# Fitting a nanobody to a DsrE family protein

The surface covered by this nanobody lay mainly on two helical stretches of a DsrE family protein from Gammaproteobacteria. It offered hydrophobic side chains and glycines alongside polar and charged groups.

Target sequence: MQHFLKNRRRFITMLAGAGAAIGLGRASAQDDQSGGQDDLYFPGDEPAHRVIYQLNHGDLEYQTHVLNSMTAMIGKYGGNVKIAVACFASGIHLLAKEPMREVDPEIYARVEGFATNYDVEWIACGNTMDTVGYTADDMRDFARIEQVGAAALMEYQEDGYAYVSW

Starting nanobody: QVQLVESGGGLVQPGGSLRLSCAASGFTLSFYSINWYRQVPGQGLEWVTSITAIGRTTYADSVKGRFTVSRDNPKSTVSLQMNSLKPEDTGVYYCMAENFLFGPEYHWGQGTQVTVSS

Co-folded model of the target and the binder:
């Protein structure tokens, strides 16, 4: 945990200016706050909602849809949702320090931001890693390795995570 | 119009305390993590502390135990309480807001001067 937040500090030199005003008008109508009794959430509380995604394709449109779904969940629940993503097949490359296949730079950055800013758990399937040729040292610091990714996906659901597939 | 404004800097003696504030306008702070950096004379920017969008805090080893970061989302502010200040804490303190919900997004404040000196 501490390591990938410390790694964020080395990102300073690329931050040069005011952002464009483009985003100001588009986000104003979203579900950006909670209401009712089940919406009470304090920092440090256990999240009331838990969701796990499978991410098993490498194409940009698919990966964008998965990440945008996670964005929508955070928009609706804030910190009152715990999100995990189990990565298989071509999805594994998002979790590698030096991807063996091309990954979109924006998606790659969002994956780290989800881990560091929103405590999203990223699970790398160890069997997929073995097939592709990644070792544990090849994986990004925030990635959790579960040898049998499908078993991890099952175990999360047994522990109360709702499964969402794209 | 997106803005971050730091305040609360000043001159303080060693061992003293200061409370910095970072006020946000033009965006919903609750979706952003806030990072505090400081520019030490003759050195580059140094990361000091972070508070994530969900409230988790982390600190550089040099300030751990002396500094406390907190956020007040309804008031759109983040505060940095600095206790037991040392001359080495002297610098310009910046807050930076970030999120990754629709892609990487960063906003910087203009900075506030902290001087720890006899």

Residues are numbered sequentially along each chain, not by an antibody scheme. At the start, the three binding loops (CDR1, CDR2 and CDR3) met the target around Thr71 to Gly75 and Glu106 to Asp119, while framework residues touched its N-terminal segment. All structures and changes in binding described here were predicted by computation, not observed in experiments.

## 1. A53Y and E98H

The first candidate combined A53Y in CDR2 with E98H in CDR3, and predicted affinity decreased sharply. Binder Ala53 had rested against target Tyr118, and Glu98 had formed a salt bridge with target Arg8. The variant could not be placed reliably. Crowding by tyrosine or loss of the negative charge could have been responsible, and the starting design was retained.

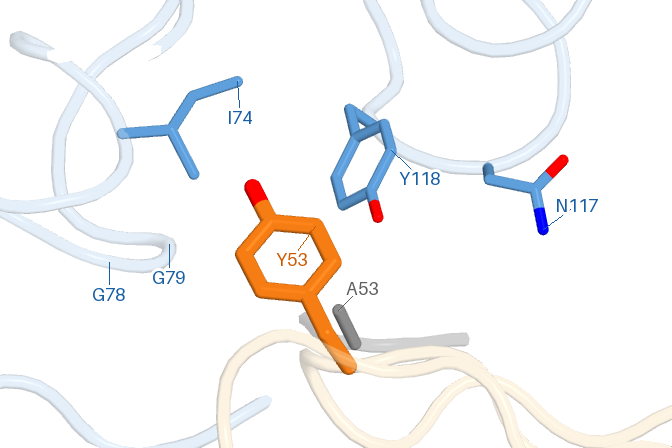
A53Y near target Ile74, Asn117 and Tyr118, with the old side chain gray, the new one orange and target residues blue. These views use one predicted model apiece and draw its polar contacts as dashes; the text counts only contacts that most of the models share.

## 2. F31I, R56A, L101V and Y106F

F31I in CDR1, R56A in CDR2, and L101V and Y106F in CDR3 gave a far poorer predicted binder, with no dependable binding geometry. Binder Phe31 had covered target Ile74 and Gly75, Arg56 had paired with target Asp119, and Leu101 had nestled among target Thr71, Ile74, Phe114 and Tyr118. Binder Tyr106 had lacked a persistent partner. Three contacting side chains shrank together, so none could be blamed alone.

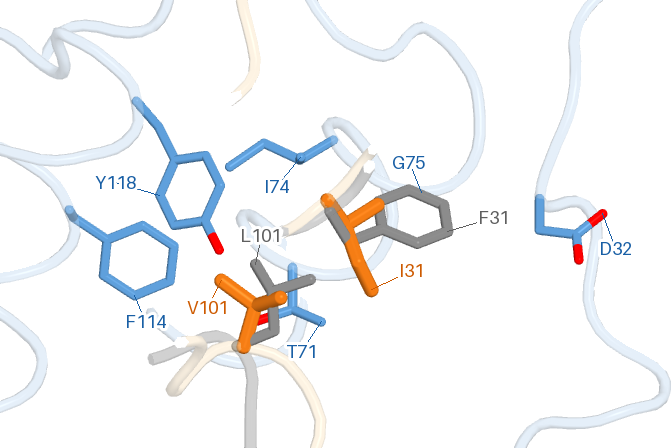
L101V and F31I, overlaid on the earlier pose, near target Thr71, Ile74, Gly75, Phe114 and Tyr118.

## 3. T28H and L101W

Pairing T28H in CDR1 with L101W in CDR3 was predicted to diminish binding greatly. Binder Thr28 had made no lasting contact, whereas Leu101 had supplied hydrophobic packing and backbone hydrogen bonds to target Thr71 and Arg110. No reliable complex emerged. Tryptophan may have been too bulky for this site, although its effect was not isolated.

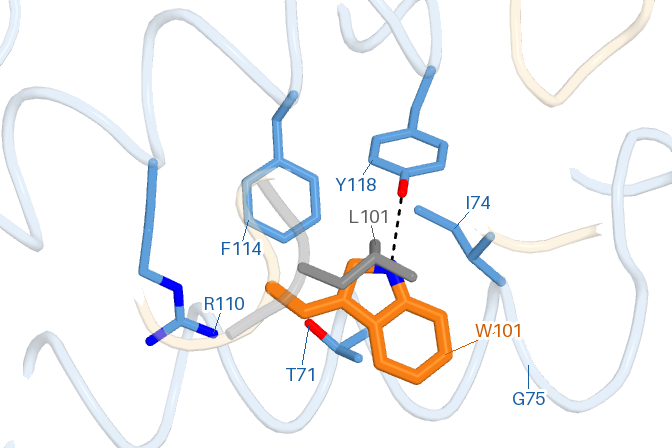
L101W among target Thr71, Ile74, Arg110, Phe114 and Tyr118.

## 4. I54M

With the CDR2 substitution I54M, predicted affinity increased. Isoleucine had contacted only target Asp119, while methionine also reached target Ile74, Gly78, Gly79 and Tyr118. Its longer side chain probably let it lie against the glycines, which leave the backbone accessible. The nanobody shifted, gaining hydrogen bonds from Glu98 to target Asn117 and, through backbone, from Phe100 to target Tyr118. This candidate became the best design so far.

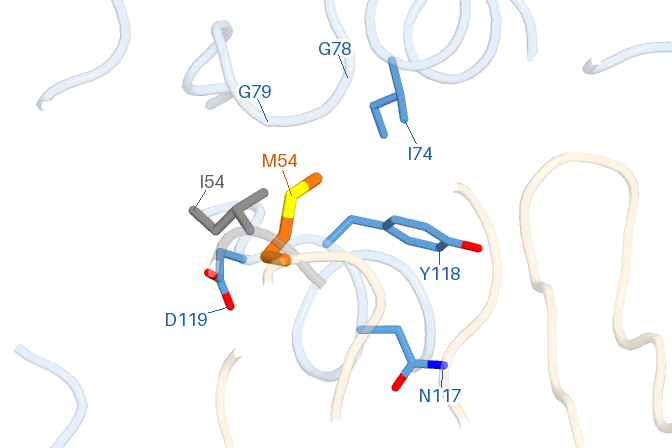
I54M beside target Ile74, Gly78, Gly79, Tyr118 and Asp119.

## 5. F100I

F100I in CDR3 was far inferior by the score and was discarded. The binder's phenylalanine had lain against target Arg110, Gly113 and Asn117, with backbone hydrogen bonds to target Arg110 and Tyr118. The variant's placement was uncertain. A flat ring plausibly covered the helix at its glycine better than a short, branched side chain could.

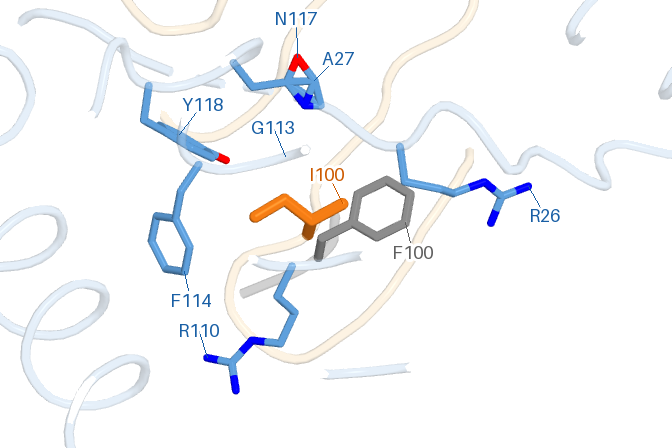
F100I near target Arg110, Gly113, Phe114, Asn117 and Tyr118.

## 6. F102L and G103R

Together, F102L and G103R in CDR3 were predicted to boost binding. Binder Phe102 had leaned on target Thr71; in the shifted complex, leucine only grazed target Thr71, Glu106 and Arg110. Binder Arg103, like the glycine before it, made marginal contact with the latter two. Attraction to the glutamate was conceivable, but the contacts did not explain the gain. Both substitutions joined I54M in the best design so far.

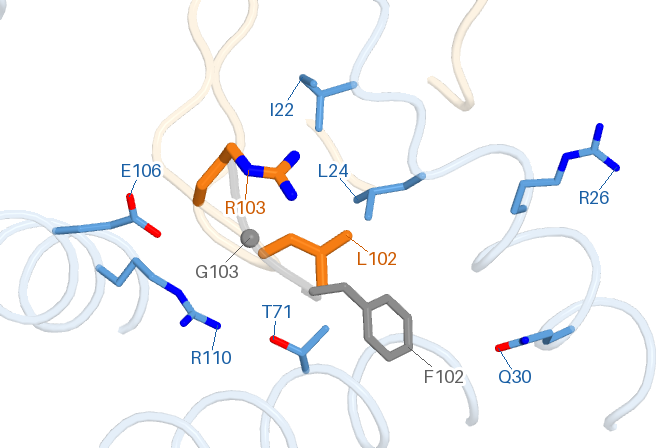
F102L and G103R near target Thr71, Glu106 and Arg110.

## 7. F100Y

Predicted affinity was essentially unchanged by F100Y in CDR3. Tyrosine preserved the phenylalanine's contacts and added packing against target Tyr118, but the nanobody moved and its Glu98 lost the hydrogen bond to target Asn117. Gain and loss may have cancelled, and the candidate was not adopted.

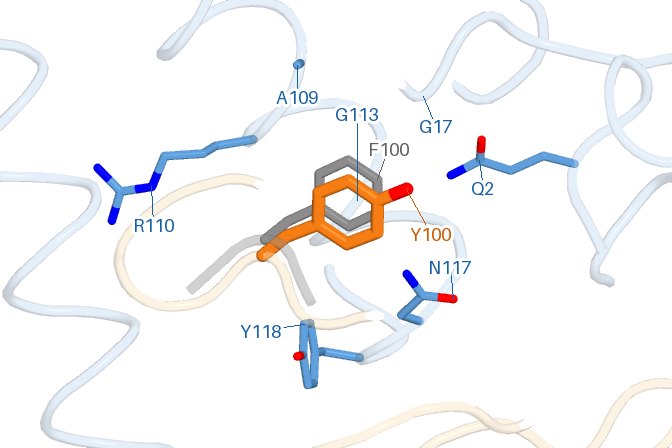
F100Y beside target Ala109, Arg110, Gly113, Asn117 and Tyr118.

## 8. F100Y and P104V

The CDR3 pair F100Y and P104V was level by the score with the best design so far. Binder Pro104 had rested on target Glu106, whereas valine made a backbone hydrogen bond to it. Tyrosine again reached target Tyr118, and binder Leu102 settled against target Thr71, but the bond from binder Glu98 to target Asn117 disappeared. These exchanges brought no apparent advantage, so candidate 6 remained the parent.

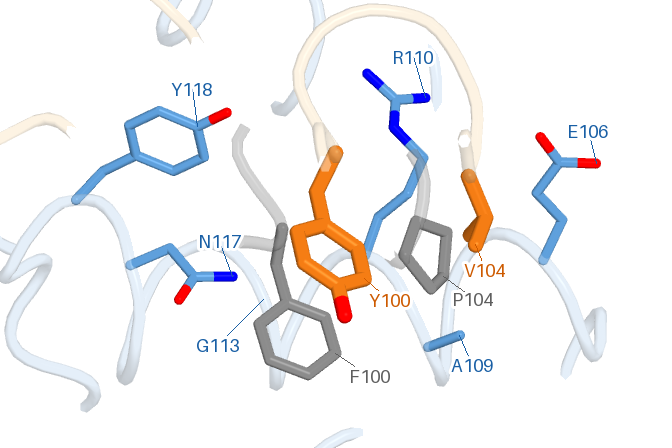
F100Y and P104V near target Glu106, Arg110, Gly113 and Tyr118.

## 9. L102I and E105A

L102I and E105A, both in CDR3, were expected to reduce affinity and were dropped. Binder Ile102 formed a backbone hydrogen bond to target Arg110, which leucine had only brushed, and binder Arg103 gained packing against target Glu106. Neither residue at binder position 105 engaged the target consistently. These added contacts left the decline unexplained.

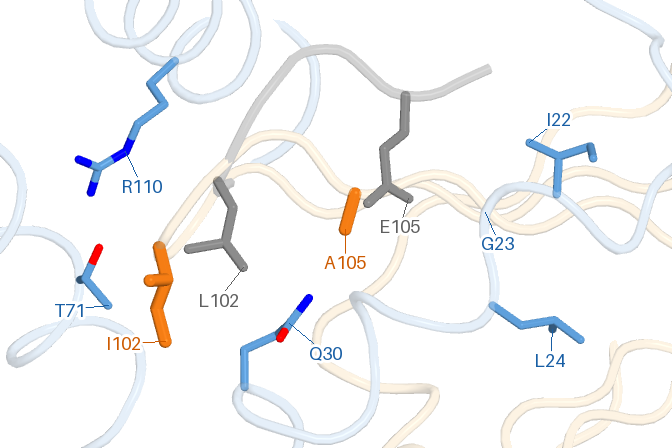
L102I and E105A with target Leu24, Gln30, Thr71 and Arg110.

## 10. T28V and F31G

T28V and F31G in CDR1 gave a comparable predicted binder. Valine lost a hydrogen bond that binder Thr28 made to target Ser28 in the parent design. Glycine gave up the ring's contacts with target Ile74 and Gly75 but kept the backbone hydrogen bond to target Tyr118. The backbone at binder position 31 therefore seemed to matter more than the ring. Neither substitution was kept.

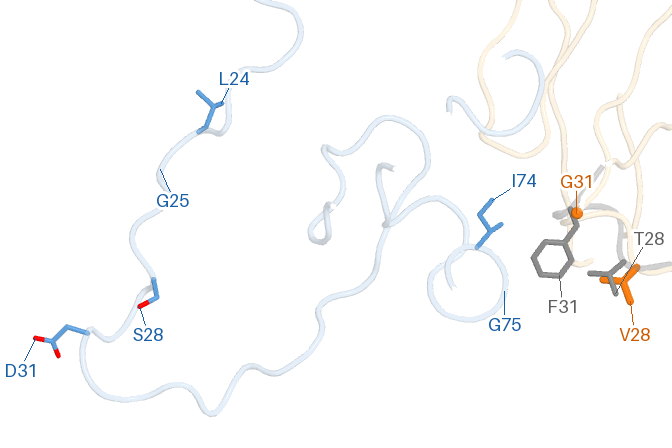
F31G and T28V near target Ser28, Ile74 and Gly75.

## 11. S33R

Predicted affinity decreased steeply with S33R in CDR1. Arginine contacted target Asn117, as serine had, but the nanobody adopted a different orientation. The long, charged side chain probably could not fit the space that serine had occupied, and it was rejected.

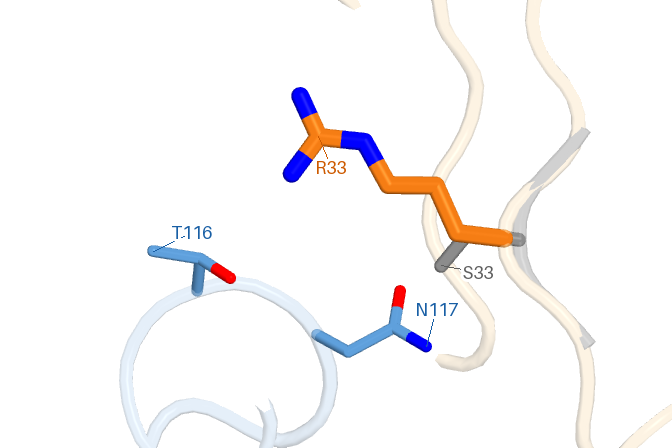
S33R beside target Thr116 and Asn117, with the old binder overlaid on the new pose.

## 12. F100I

Made this time in candidate 6, the CDR3 substitution F100I produced a much poorer predicted binder. It removed the ring lying across target Arg110, Gly113 and Asn117, and no trustworthy complex was obtained. The same result in two backgrounds strengthened the inference that this position needed an aromatic side chain.

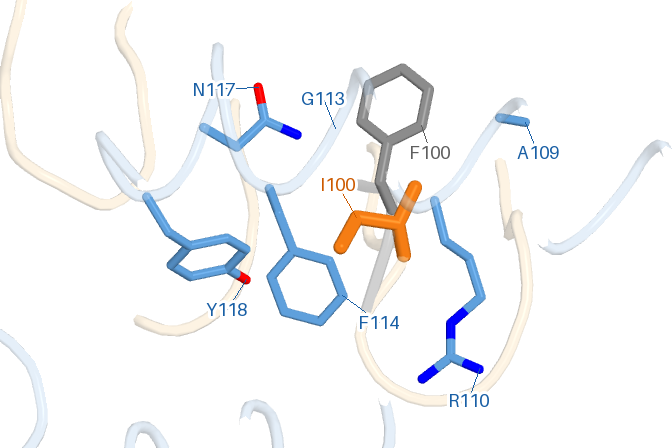
F100I with target Ala109, Arg110, Gly113, Phe114 and Asn117.

## 13. M54F

M54F in CDR2 left predicted affinity about the same. Phenylalanine retained contact with target Ile74, Gly78, Gly79 and Tyr118, though not Asp119. Both it and methionine extend farther than isoleucine, suggesting that hydrophobic reach mattered more here than exact shape. Methionine stayed.

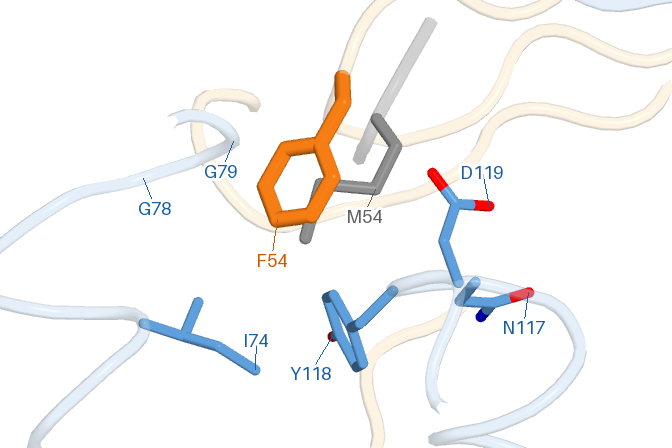
M54F near target Ile74, Gly78, Gly79, Tyr118 and Asp119.

## 14. S30R, S33G, T52S and F100Y

The candidate carrying S30R and S33G in CDR1, T52S in CDR2 and F100Y in CDR3 was superior by the score and became the best design so far. Binder Gly33 replaced serine's packing against target Asn117 with a backbone hydrogen bond. Binder Ala53 gained one to the same asparagine, and Ser52 kept threonine's contact with it. Smaller side chains may have let the target's amide approach the binder's backbone.

Binder Tyr100 extended the ring's packing to target Ala109, Phe114 and Tyr118, and binder Pro104 also reached that alanine. Binder Arg30 skimmed target Gly75 and Gly78, where serine had made no stable contact. In exchange, binder Glu98 lost packing and a hydrogen bond with target Asn117, and binder Leu101 drew away from target Phe114. No single substitution could be credited, and F100Y alone had been neutral.

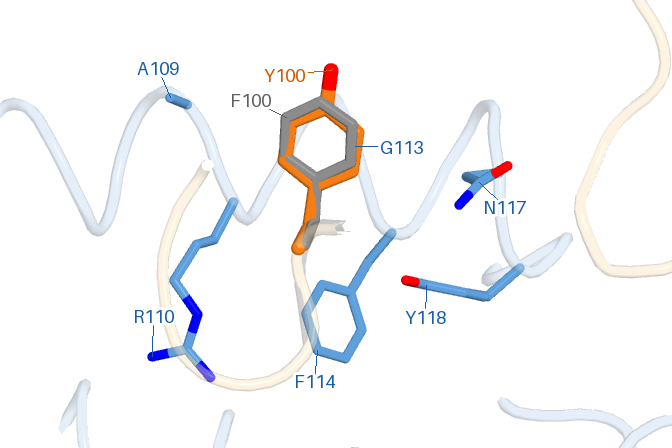
F100Y against target Ala109, Arg110, Gly113, Phe114, Asn117 and Tyr118.

## 15. Y32R and G33I

Y32R and G33I in CDR1 were predicted to diminish binding severely. Binder position 32 touched the target only lightly before and after. Isoleucine pressed against target Phe11 and Asn117 but lacked glycine's backbone hydrogen bond. The shifted binder also lost hydrogen bonds from Ala53 to target Asn117 and from Asn99 to target Tyr118, plus contact between Met54 and target Gly78. As with S33R, bulk at position 33 was the likely cause, although Y32R may have contributed.

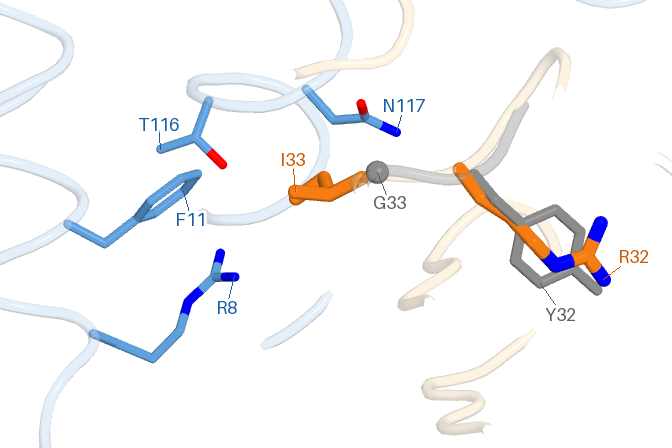
G33I and Y32R near target Phe11, Thr116 and Asn117, with the old binder overlaid on the new pose.

## The resulting design and what the target favored

Candidate 14 was the best overall and a far better predicted binder than the starting nanobody. It carried S30R, S33G, T52S, I54M, F100Y, F102L and G103R.

Final nanobody: QVQLVESGGGLVQPGGSLRLSCAASGFTLRFYGINWYRQVPGQGLEWVTSISAMGRTTYADSVKGRFTVSRDNPKSTVSLQMNSLKPEDTGVYYCMAENYLLRPEYHWGQGTQVTVSS

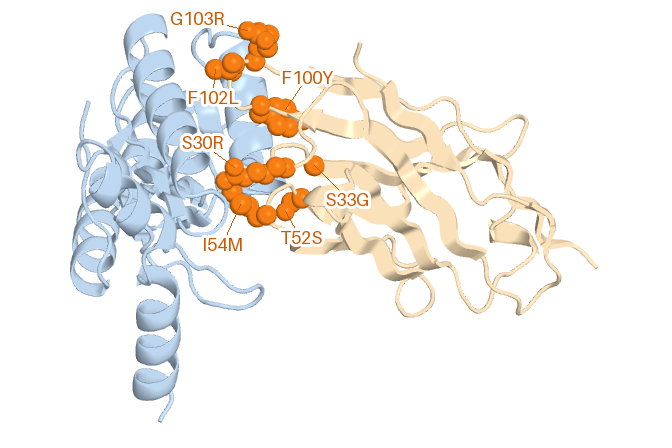
The whole final complex, with the target pale blue, the binder pale orange and side chains that differ from the start as orange spheres.

The final interface was modelled with confidence and centered on target Asn117 and Tyr118, which all three loops engaged, often through backbone hydrogen bonds. Around the asparagine, the predictions favored small residues at binder positions 33, 52 and 53. They also favored a long hydrophobic side chain, methionine or phenylalanine, at binder position 54 beside target Gly78 and Gly79, and phenylalanine or tyrosine at binder position 100 over target Gly113.

Binder Leu101, against target Thr71, Ile74 and Tyr118, and binder Arg56, paired with target Asp119, appeared worth preserving, although neither was changed alone. The ring of binder Phe31 seemed dispensable. The predictions weighed most clearly against bulk at binder position 33 and isoleucine at 100, and more tentatively against enlarging its Ala53 or resizing its Leu101.